# A nanobody against an Rrf2 family regulator

Let's begin with a lysine. It sat on a helix of our target, an Rrf2 family transcriptional regulator from unclassified Candidatus Omnitrophota, and offered a binder a charged tip, a greasy stem and an accessible backbone.

Here is the target: MKLSRKGEYALKALLALTVVYDERTLSLREISRQDKIPYKFLEQIMMLLKKTGFVQSAKGKYGGYALSRPPKKITLGEIIRAVEGPLSPIGTVEEIKKRIQSEEQHSGLYCTLLDVRNAIAEILDKKTLADVSKKSQDFSCFKSSHQMYYI

And here is the starting nanobody: QVQLVESGGGLVQAGGSLRLSCAASGNIYSIYIMGWYRQTPGSQRELVATIWGDAGTNAGNTNYVDSVKGRFTISGDNAKNTVYLQMSSLKPEDTAVYYCNLDNFPPDSPESDEYWGQGTQVTVSS

Folding the sequences together gives this model.
């Protein structure tokens, strides 16, 4: 699975809001400039994120956006499902299971693809915006013990 | 193009229940959001509930306005491209025209295609 440009920008926007959670809001222009996201893409992304309940518009004359829920309760998996769709290479878990049952000669392939999907979901559903935020962690990805697992 | 066909509105006493349905047909992209909005005279439409991804997979793919949490449930049927709004413990302040909505999100464009149903009246008498 390849993360789209829209998906990457959505994650960047949500991480910007994570940094300021409970302190202040950010306007579209602030996020666009800070994270180098094209303004028109950001408008669409924030509309999608608002409709899916990840962000809310701030009331009043100063405007801006904030996370609707604490970043420690928002997983990468639920964000990616909202902006990219299913976490699997070939559709939903149910579609893969149906192919396993209906295409016996290809069941080994579809079982393997299901294992790939489950491995992706295992990682993404356990990582929150708070976990990803650099201020909530002491290390970057390349300075942590996790570098031993990327081979 | 996408067409939305709504049903299920009507008159109900306070504390009662209604189930709205909305069937979508046409060219729907892989990334879309369906939902229900409501409008009272003199106000803008407000989001009631939305659902995305594989309808009926889990609670992590729905969103509700606070005033209906615990009383309304949005669900879907991927085989029929249909979403439902089960409304329970209805109150007079739930009286409104309810609109089905679908937003298509092309992955390579900052544009989105927005579609609305014709609306169905829900009236909750006290």
């Amino acid at each position: 699975m390849k993360l789209s440009r829209k998906g990457e920008y959505a994650l960047k926007a949500l991480l910007a809001l994570t940094v300021v959670y409970d302190e202040r809001t950010l306007s579209l222009r602030e996020i666009s400039r800070q994270d180098k996201i094209p303004y028109k893409f950001l408008e669409q992304i924030m509309m999608l994120l608002k409709k899916t309940g990840f962000v809310q518009s701030a009331k009043g004359k100063y405007g801006g956006y904030a996370l609707s829920r604490p970043p420690k309760k928002i997983t990468l998996g639920e964000i990616i499902r909202a902006v990219e769709g299913p976490l699997s290479p070939i559709g939903t878990v149910e579609e893969i299971k149906k192919r396993i049952q209906s295409e016996e000669q290809h069941s080994g392939l579809y079982c393997t693809l299901l294992d790939v999907r489950n491995a992706i979901a295992e990682i993404l559903d356990k990582k929150t915006l708070a976990d990803v935020s650099k201020k909530s962690q002491d290390f970057s990805c390349f300075k942590s013990s996790h570098q031993m697992y990327y081979i | 193009q996408v067409q939305l066909v709504e049903s299920g509105g009507g008159l109900v006493q306070a504390g009662g229940s209604l189930r709205l349905s909305c069937a979508a047909s046409g060219n729907i992209y892989s990334i879309y959001i369906m939902g229900w909005y409501r409008q009272t005279p003199g106000s803008q439409r407000e989001l009631v509930a939305t659902i995305w991804g594989d309808a009926g997979t889990n609670a992590g793919n729905t969103n509700y306005v606070d005033s209906v949490k615990g009383r309304f449930t949005i669900s879907g049927d991927n085989a029929k491209n249909t979403v439902y709004l089960q409304m329970s413990s209805l109150k007079p302040e739930d009286t409104a025209v309810y609109y089905c909505n679908l937003d298509n999100f092309p992955p390579d464009s900052p544009e989105s295609d927005e579609y609305w149903g014709q609306g169905t009246q829900v009236t909750v008498s006290s």

That lysine, the target's Lys51, lay near its hydrophobic Met47, Leu48 and Val83. Numbering runs sequentially along each chain, without an antibody scheme. All structures were predicted, and every outcome came from comparing computed interfaces rather than from measurement. A script chose the mutations, always applying them to the best design so far.

## CDR3 and the helix bearing Gln44 and Lys51

The first variant put asparagine in place of Ser112, in the nanobody's CDR3. Computed binding stayed about the same. Serine had only grazed the target's Gln44 and Met47, while the longer amide lay against Gln44 and hydrogen-bonded to it. That bond brought no evident benefit, so serine stayed.

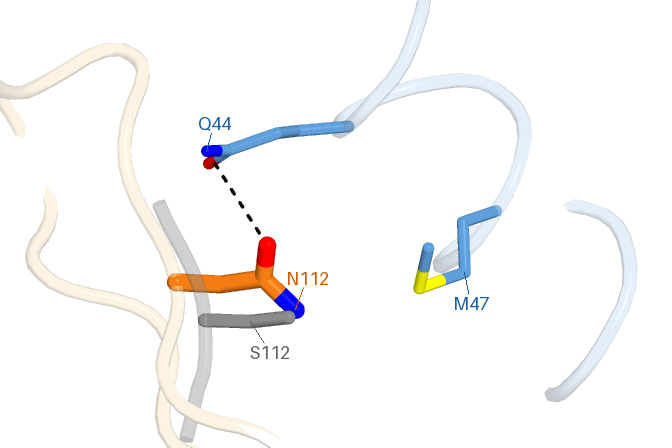
Asparagine (orange) in place of Ser112 (gray), with the target's Gln44 and Met47 (blue). These views use one predicted model apiece and draw its polar contacts as dashes; the text counts only contacts that most of the models share.

Next came glycine in place of Ser112. Predicted binding was essentially unchanged. Glycine just brushed the target's Gln44, suggesting that the serine side chain had contributed little. The mutation was not kept.

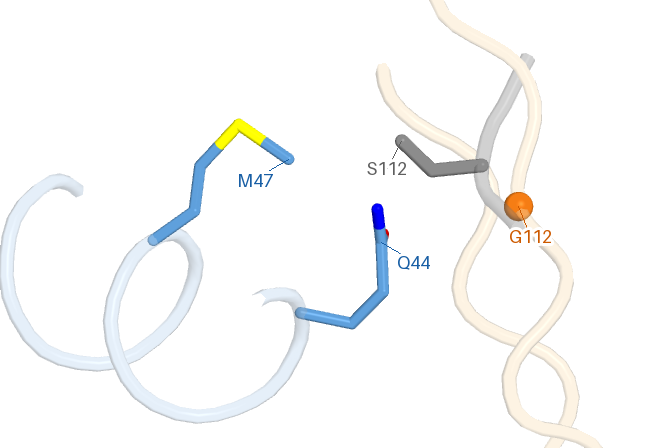
Glycine in place of Ser112, beside the target's Gln44 and Met47.

Now take valine in place of Ile31 in CDR1, with lysine in place of Pro107 and leucine in place of Ser112 in CDR3. Computed binding went up, making this the best design so far. Valine preserved the contacts with the target's Val83 and Glu84, lysine lightly touched its Ser4 and Lys6, and leucine settled against its Met47. The nanobody's Asp103 lost its packing against Lys51, and Glu114 its salt bridge. Added hydrophobic contact may have compensated, but no single mutation can take the credit.

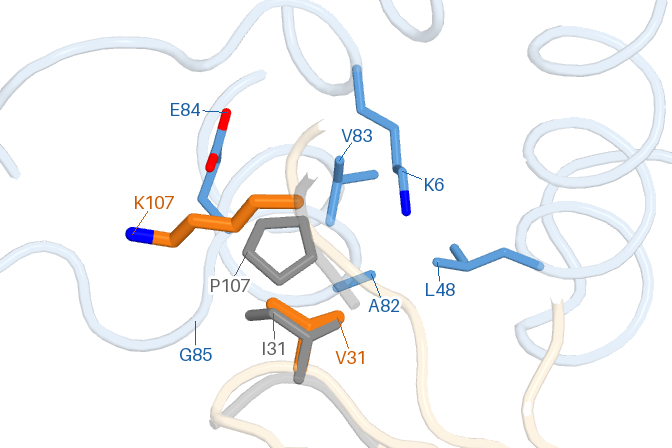
Valine in place of Ile31 and lysine in place of Pro107, with the target's Lys6, Val83 and Glu84.

Within CDR3, the next variant combined arginine in place of Asp103, histidine in place of Phe105 and valine in place of Pro110. It was expected to be a far weaker binder. No reliable placement emerged, so we can reason only from the old contacts. Aspartate had paired with the target's Lys51, which arginine might repel, while phenylalanine had covered the target's Gln44, Met47 and Leu48, and proline its Lys40 and Phe41.

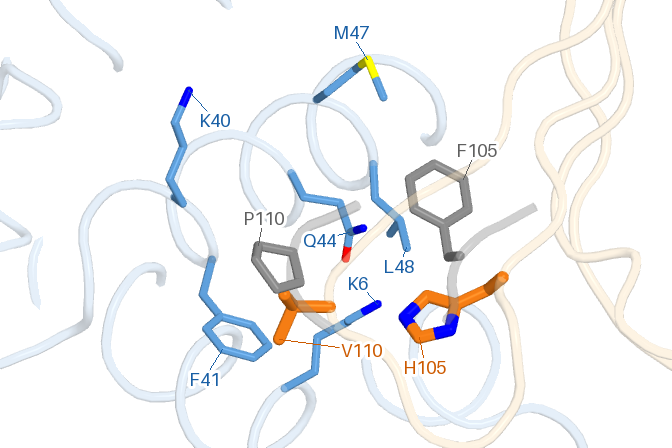
Histidine in place of Phe105 and valine in place of Pro110, laid onto the earlier pose near the target's Phe41 and Leu48.

What about leucine in place of Asp103, alone? Computed binding rose, and the mutation was carried forward. A salt bridge to the target's Lys51 gave way to nonpolar contact with Met47, Leu48 and Lys51 itself. The nanobody's Phe105 also gained contact with the target's Lys6, Ile45 and Val83. Burying a charge means stripping away its water, so this largely greasy spot probably suited leucine better, despite the nearby lysine.

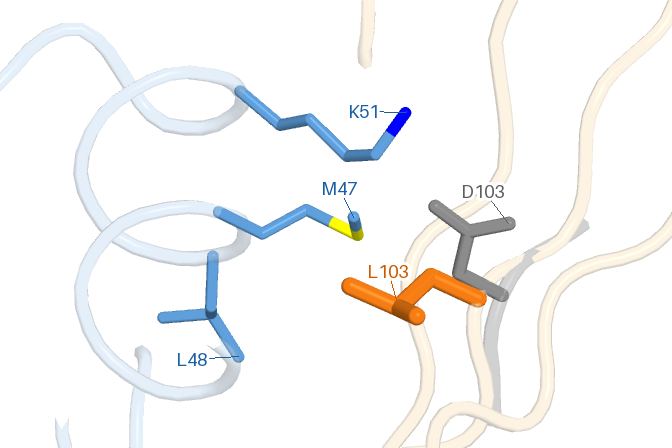
Leucine in place of Asp103, with the target's Met47, Leu48 and Lys51.

Further along CDR3 came asparagine in place of Ser109, threonine in place of Pro110 and isoleucine in place of Leu112. Computed binding went down steeply. The original residues had engaged the target's Lys6, Lys40, Phe41 and Met47, but the variant could not be positioned with confidence. Losing proline's rigidity may have unsettled the loop, though that was not tested alone.

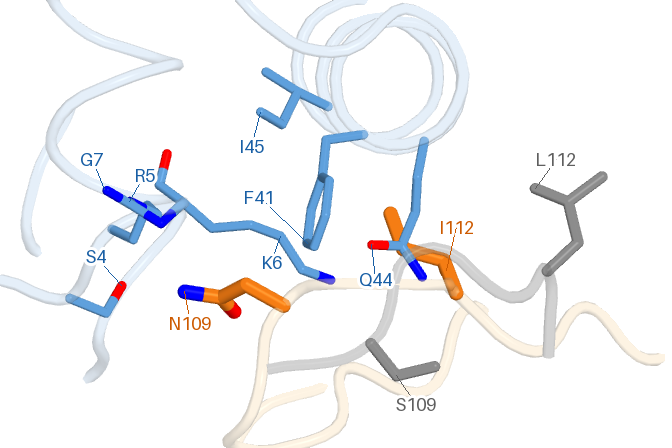
Asparagine in place of Ser109 and isoleucine in place of Leu112, laid onto the earlier pose near the target's Lys6, Phe41 and Gln44.

Another variant paired valine in place of Ile33, in CDR1, with asparagine in place of Leu112. It was expected to be a stronger binder and became the best design so far. Position 33 moved from the target's Lys51 and Thr52 to its Leu48. Asparagine gave up Met47 for hydrogen bonds to the target's Lys6 and Gln44, while the nanobody's Phe105 and Glu111 let go of Gln44. Recall that asparagine here had earlier made no difference: either its new surroundings mattered, or valine helped, or both.

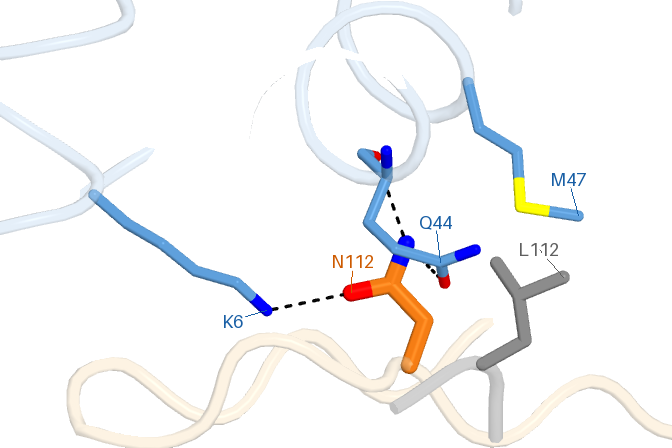
Asparagine in place of Leu112, with the target's Lys6, Gln44 and Met47.

Then came tryptophan in place of Asn101 and aspartate in place of Pro106, both in CDR3. Computed binding dropped sharply. Asparagine had hydrogen-bonded to the target's Lys51, and proline's backbone to its Lys6. The nanobody now sat differently, with tryptophan against the target's Gln44 and aspartate skimming Arg5. Perhaps the bulky ring could not fit beside Lys51.

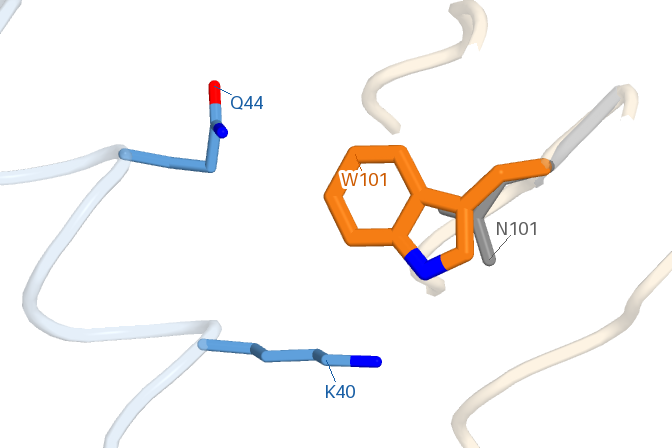
Tryptophan in place of Asn101 near the target's Lys40 and Gln44, with the old binder laid onto the new pose.

## The flanks around Glu84, Phe41 and Thr92

Consider leucine in place of Val31, together with tyrosine in place of Asp54 in CDR2. This was expected to be a weaker binder. Leucine still met the target's Val83 and Glu84, whereas tyrosine found no lasting partner where aspartate had grazed the target's Thr92. Those small differences don't explain the decline.

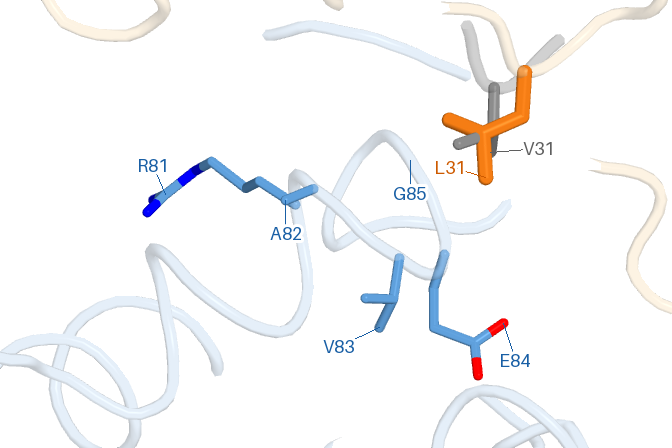
Leucine in place of Val31, beside the target's Val83 and Glu84.

With threonine in place of Val33 and arginine in place of Lys107, computed binding fell a long way. In the best design so far, Lys107 had come to rest against the target's Ser4 and form a salt bridge with its Glu84. Arginine instead bonded through its backbone to the target's Arg5, and threonine left Leu48 for Gln44. The nanobody shifted, pulling its Leu47 off Lys51 and its Pro110 off Lys40. Keeping shape at one position and charge at the other was evidently not enough.

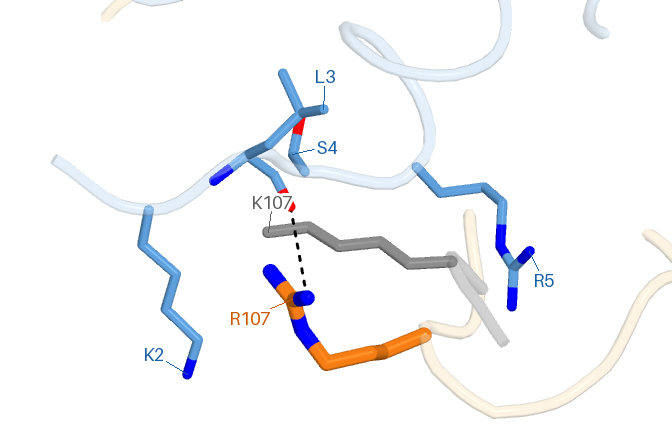
Arginine in place of Lys107 near the target's Ser4 and Arg5, with the old binder laid onto the new pose.

The next variant carried asparagine in place of Phe105 and serine in place of Pro110. It was predicted to be a much weaker binder. The ring had nestled among the target's Lys6, Ile45, Leu48 and Val83; asparagine merely brushed Arg5 and Phe41, and serine held nothing steadily. The pose slid, and the nanobody's Val31, Val33 and Thr50 lost packing too. Small polar groups presumably could not replace those nonpolar surfaces.

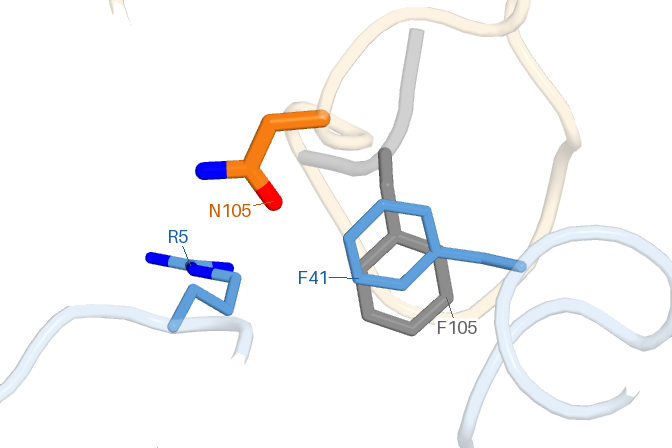
Asparagine in place of Phe105 near the target's Arg5 and Phe41, with the old binder laid onto the new pose.

Serine in place of Asp54 was tried alone. Computed binding went down sharply, and no dependable pose was found. Aspartate's faint contact with the target's Thr92 cannot account for that. Since the variant with tyrosine here also lost ground, aspartate may have supported the loop's shape or supplied a useful charge.

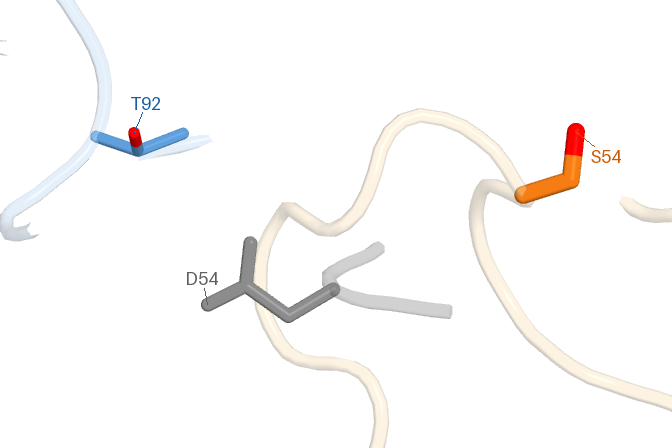
Serine in place of Asp54, laid onto the earlier pose beside the target's Thr92.

## The patch around Leu48, Ala82 and Val83

Next were isoleucine in place of Val33 and, in CDR2, phenylalanine in place of Trp52. Computed binding went down. Tryptophan had rested on the target's Thr52 and Ala82. In a different pose, phenylalanine met the target's Lys6, Phe41, Gln44 and Ile45, and isoleucine traded Leu48 for Phe41 and Gln44. Isoleucine had been compatible with the original pose, so suspicion falls on the smaller ring, without proof.

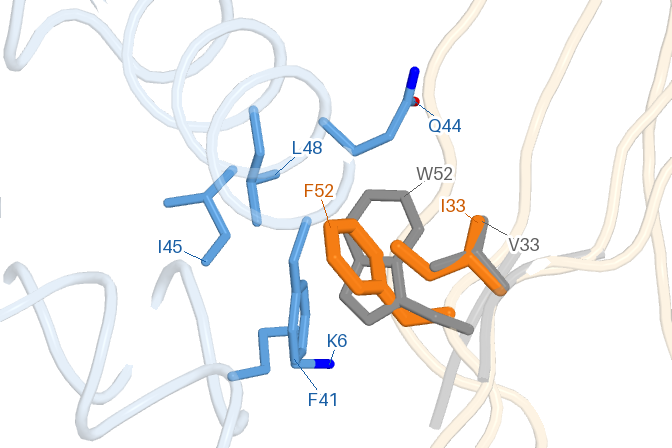
Phenylalanine in place of Trp52 and isoleucine in place of Val33 near the target's Phe41 and Gln44, with the old binder laid onto the new pose.

Lysine in place of Val31 came with alanine in place of Pro106. The variant was expected to bind more weakly. Lysine stayed on the target's Val83 and hydrogen-bonded to the backbone of Ala82, but left Glu84; alanine kept the backbone bond to the target's Lys6. The nanobody's Lys107 and Asp108 gained bonds to the target's backbone, yet Lys107 lost its salt bridge with Glu84, which may have mattered more.

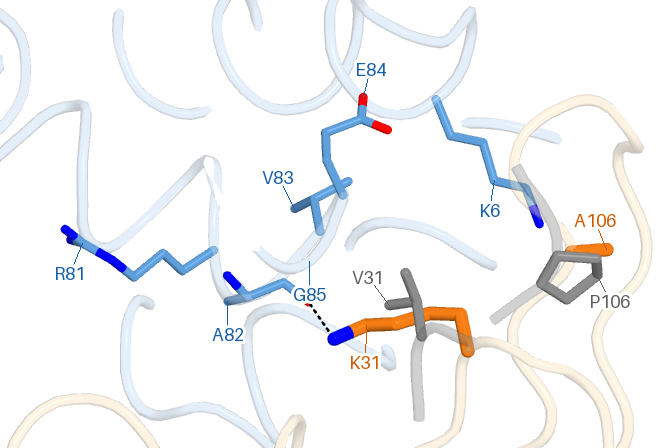
Lysine in place of Val31 and alanine in place of Pro106, with the target's Lys6, Ala82, Val83 and Glu84.

Back in CDR3, take phenylalanine in place of Leu103, leucine in place of Phe105 and histidine in place of Pro106. Computed binding declined. Positions 103 and 106 kept their partners, but leucine fell short of the target's Ile45. The nanobody's Asn112 also lost its backbone-mediated bonds with the target's Gln44. New bonds from Lys107 and Asp108 to the target's backbone apparently did not compensate.

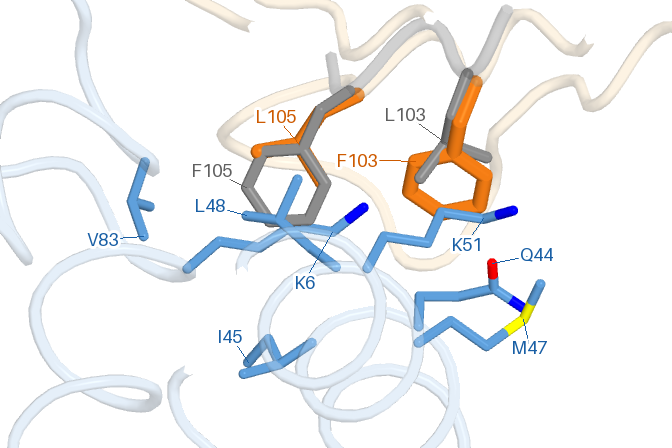
Leucine in place of Phe105 and phenylalanine in place of Leu103, with the target's Ile45, Met47, Leu48 and Lys51.

Glycine in place of Thr50, in CDR2, was paired with methionine in place of Phe105. This was expected to be a far weaker binder. Threonine had leaned on the target's Lys51 and hydrogen-bonded to its backbone; glycine did neither. Methionine reached the target's Leu48 and Val83 but missed Lys6 and Ile45, and the nanobody's Val31 and Lys107 lost some packing. Either mutation could have driven the loss.

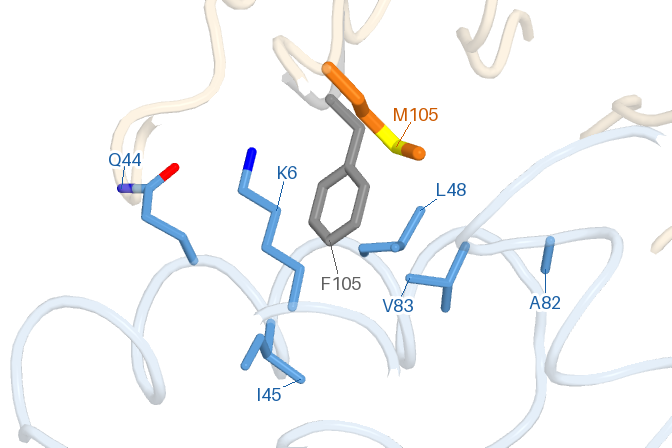
Methionine in place of Phe105, with the target's Lys6, Ile45, Leu48 and Val83.

And leucine in place of Phe105, by itself? Computed binding went down. Of the ring's target partners, leucine retained only Leu48. The nanobody's Val31 slipped from the target's Val83 to Gly85, and its Val33 and Thr50 lost packing. Hydrophobicity alone seemed insufficient here; the ring's breadth probably helped seat the neighboring loops.

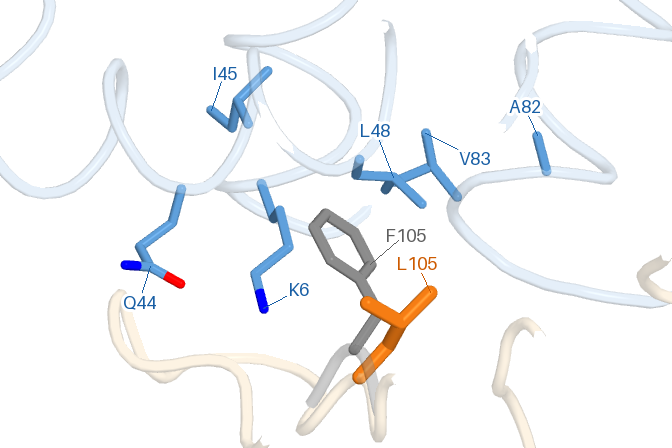
Leucine in place of Phe105, with the target's Lys6, Ile45, Leu48 and Val83.

## The whole interface

The best design overall was the seventh variant: QVQLVESGGGLVQAGGSLRLSCAASGNIYSVYVMGWYRQTPGSQRELVATIWGDAGTNAGNTNYVDSVKGRFTISGDNAKNTVYLQMSSLKPEDTAVYYCNLLNFPKDSPENDEYWGQGTQVTVSS

It differed from the start by Val31, Val33, Leu103, Lys107 and Asn112, and was expected to be a far stronger binder.

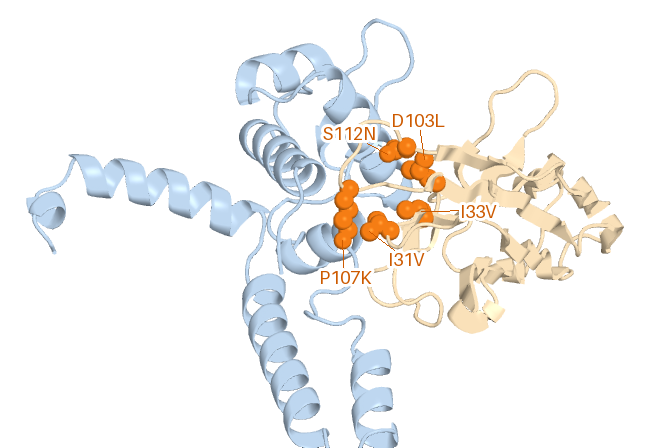
The final complex, with the target pale blue, the nanobody pale orange and side chains that differ from the start as orange spheres.

So what does this target want? The predictions favored a hydrophobic center on the binder: phenylalanine at 105 spanning the target's Ile45, Leu48 and Val83, leucine at 103 against the stem of Lys51, valines at 31 and 33, and tryptophan at 52. Around it, they favored a polar rim. The nanobody's Tyr37, Thr50, Asn63, Asn101 and Glu114 bonded to the target's Lys51, its Lys107 paired with Glu84, and its Asn112 linked Lys6 and Gln44.

They argued against charge at binder position 103, leucine or polar replacements for Phe105, and giving up Asp54, however idle it looked. Variants that replaced the nanobody's Thr50, Trp52, Asn101, Pro106 or Pro110 also lost computed binding, though always alongside other mutations, so the predictions favored keeping those residues with less certainty.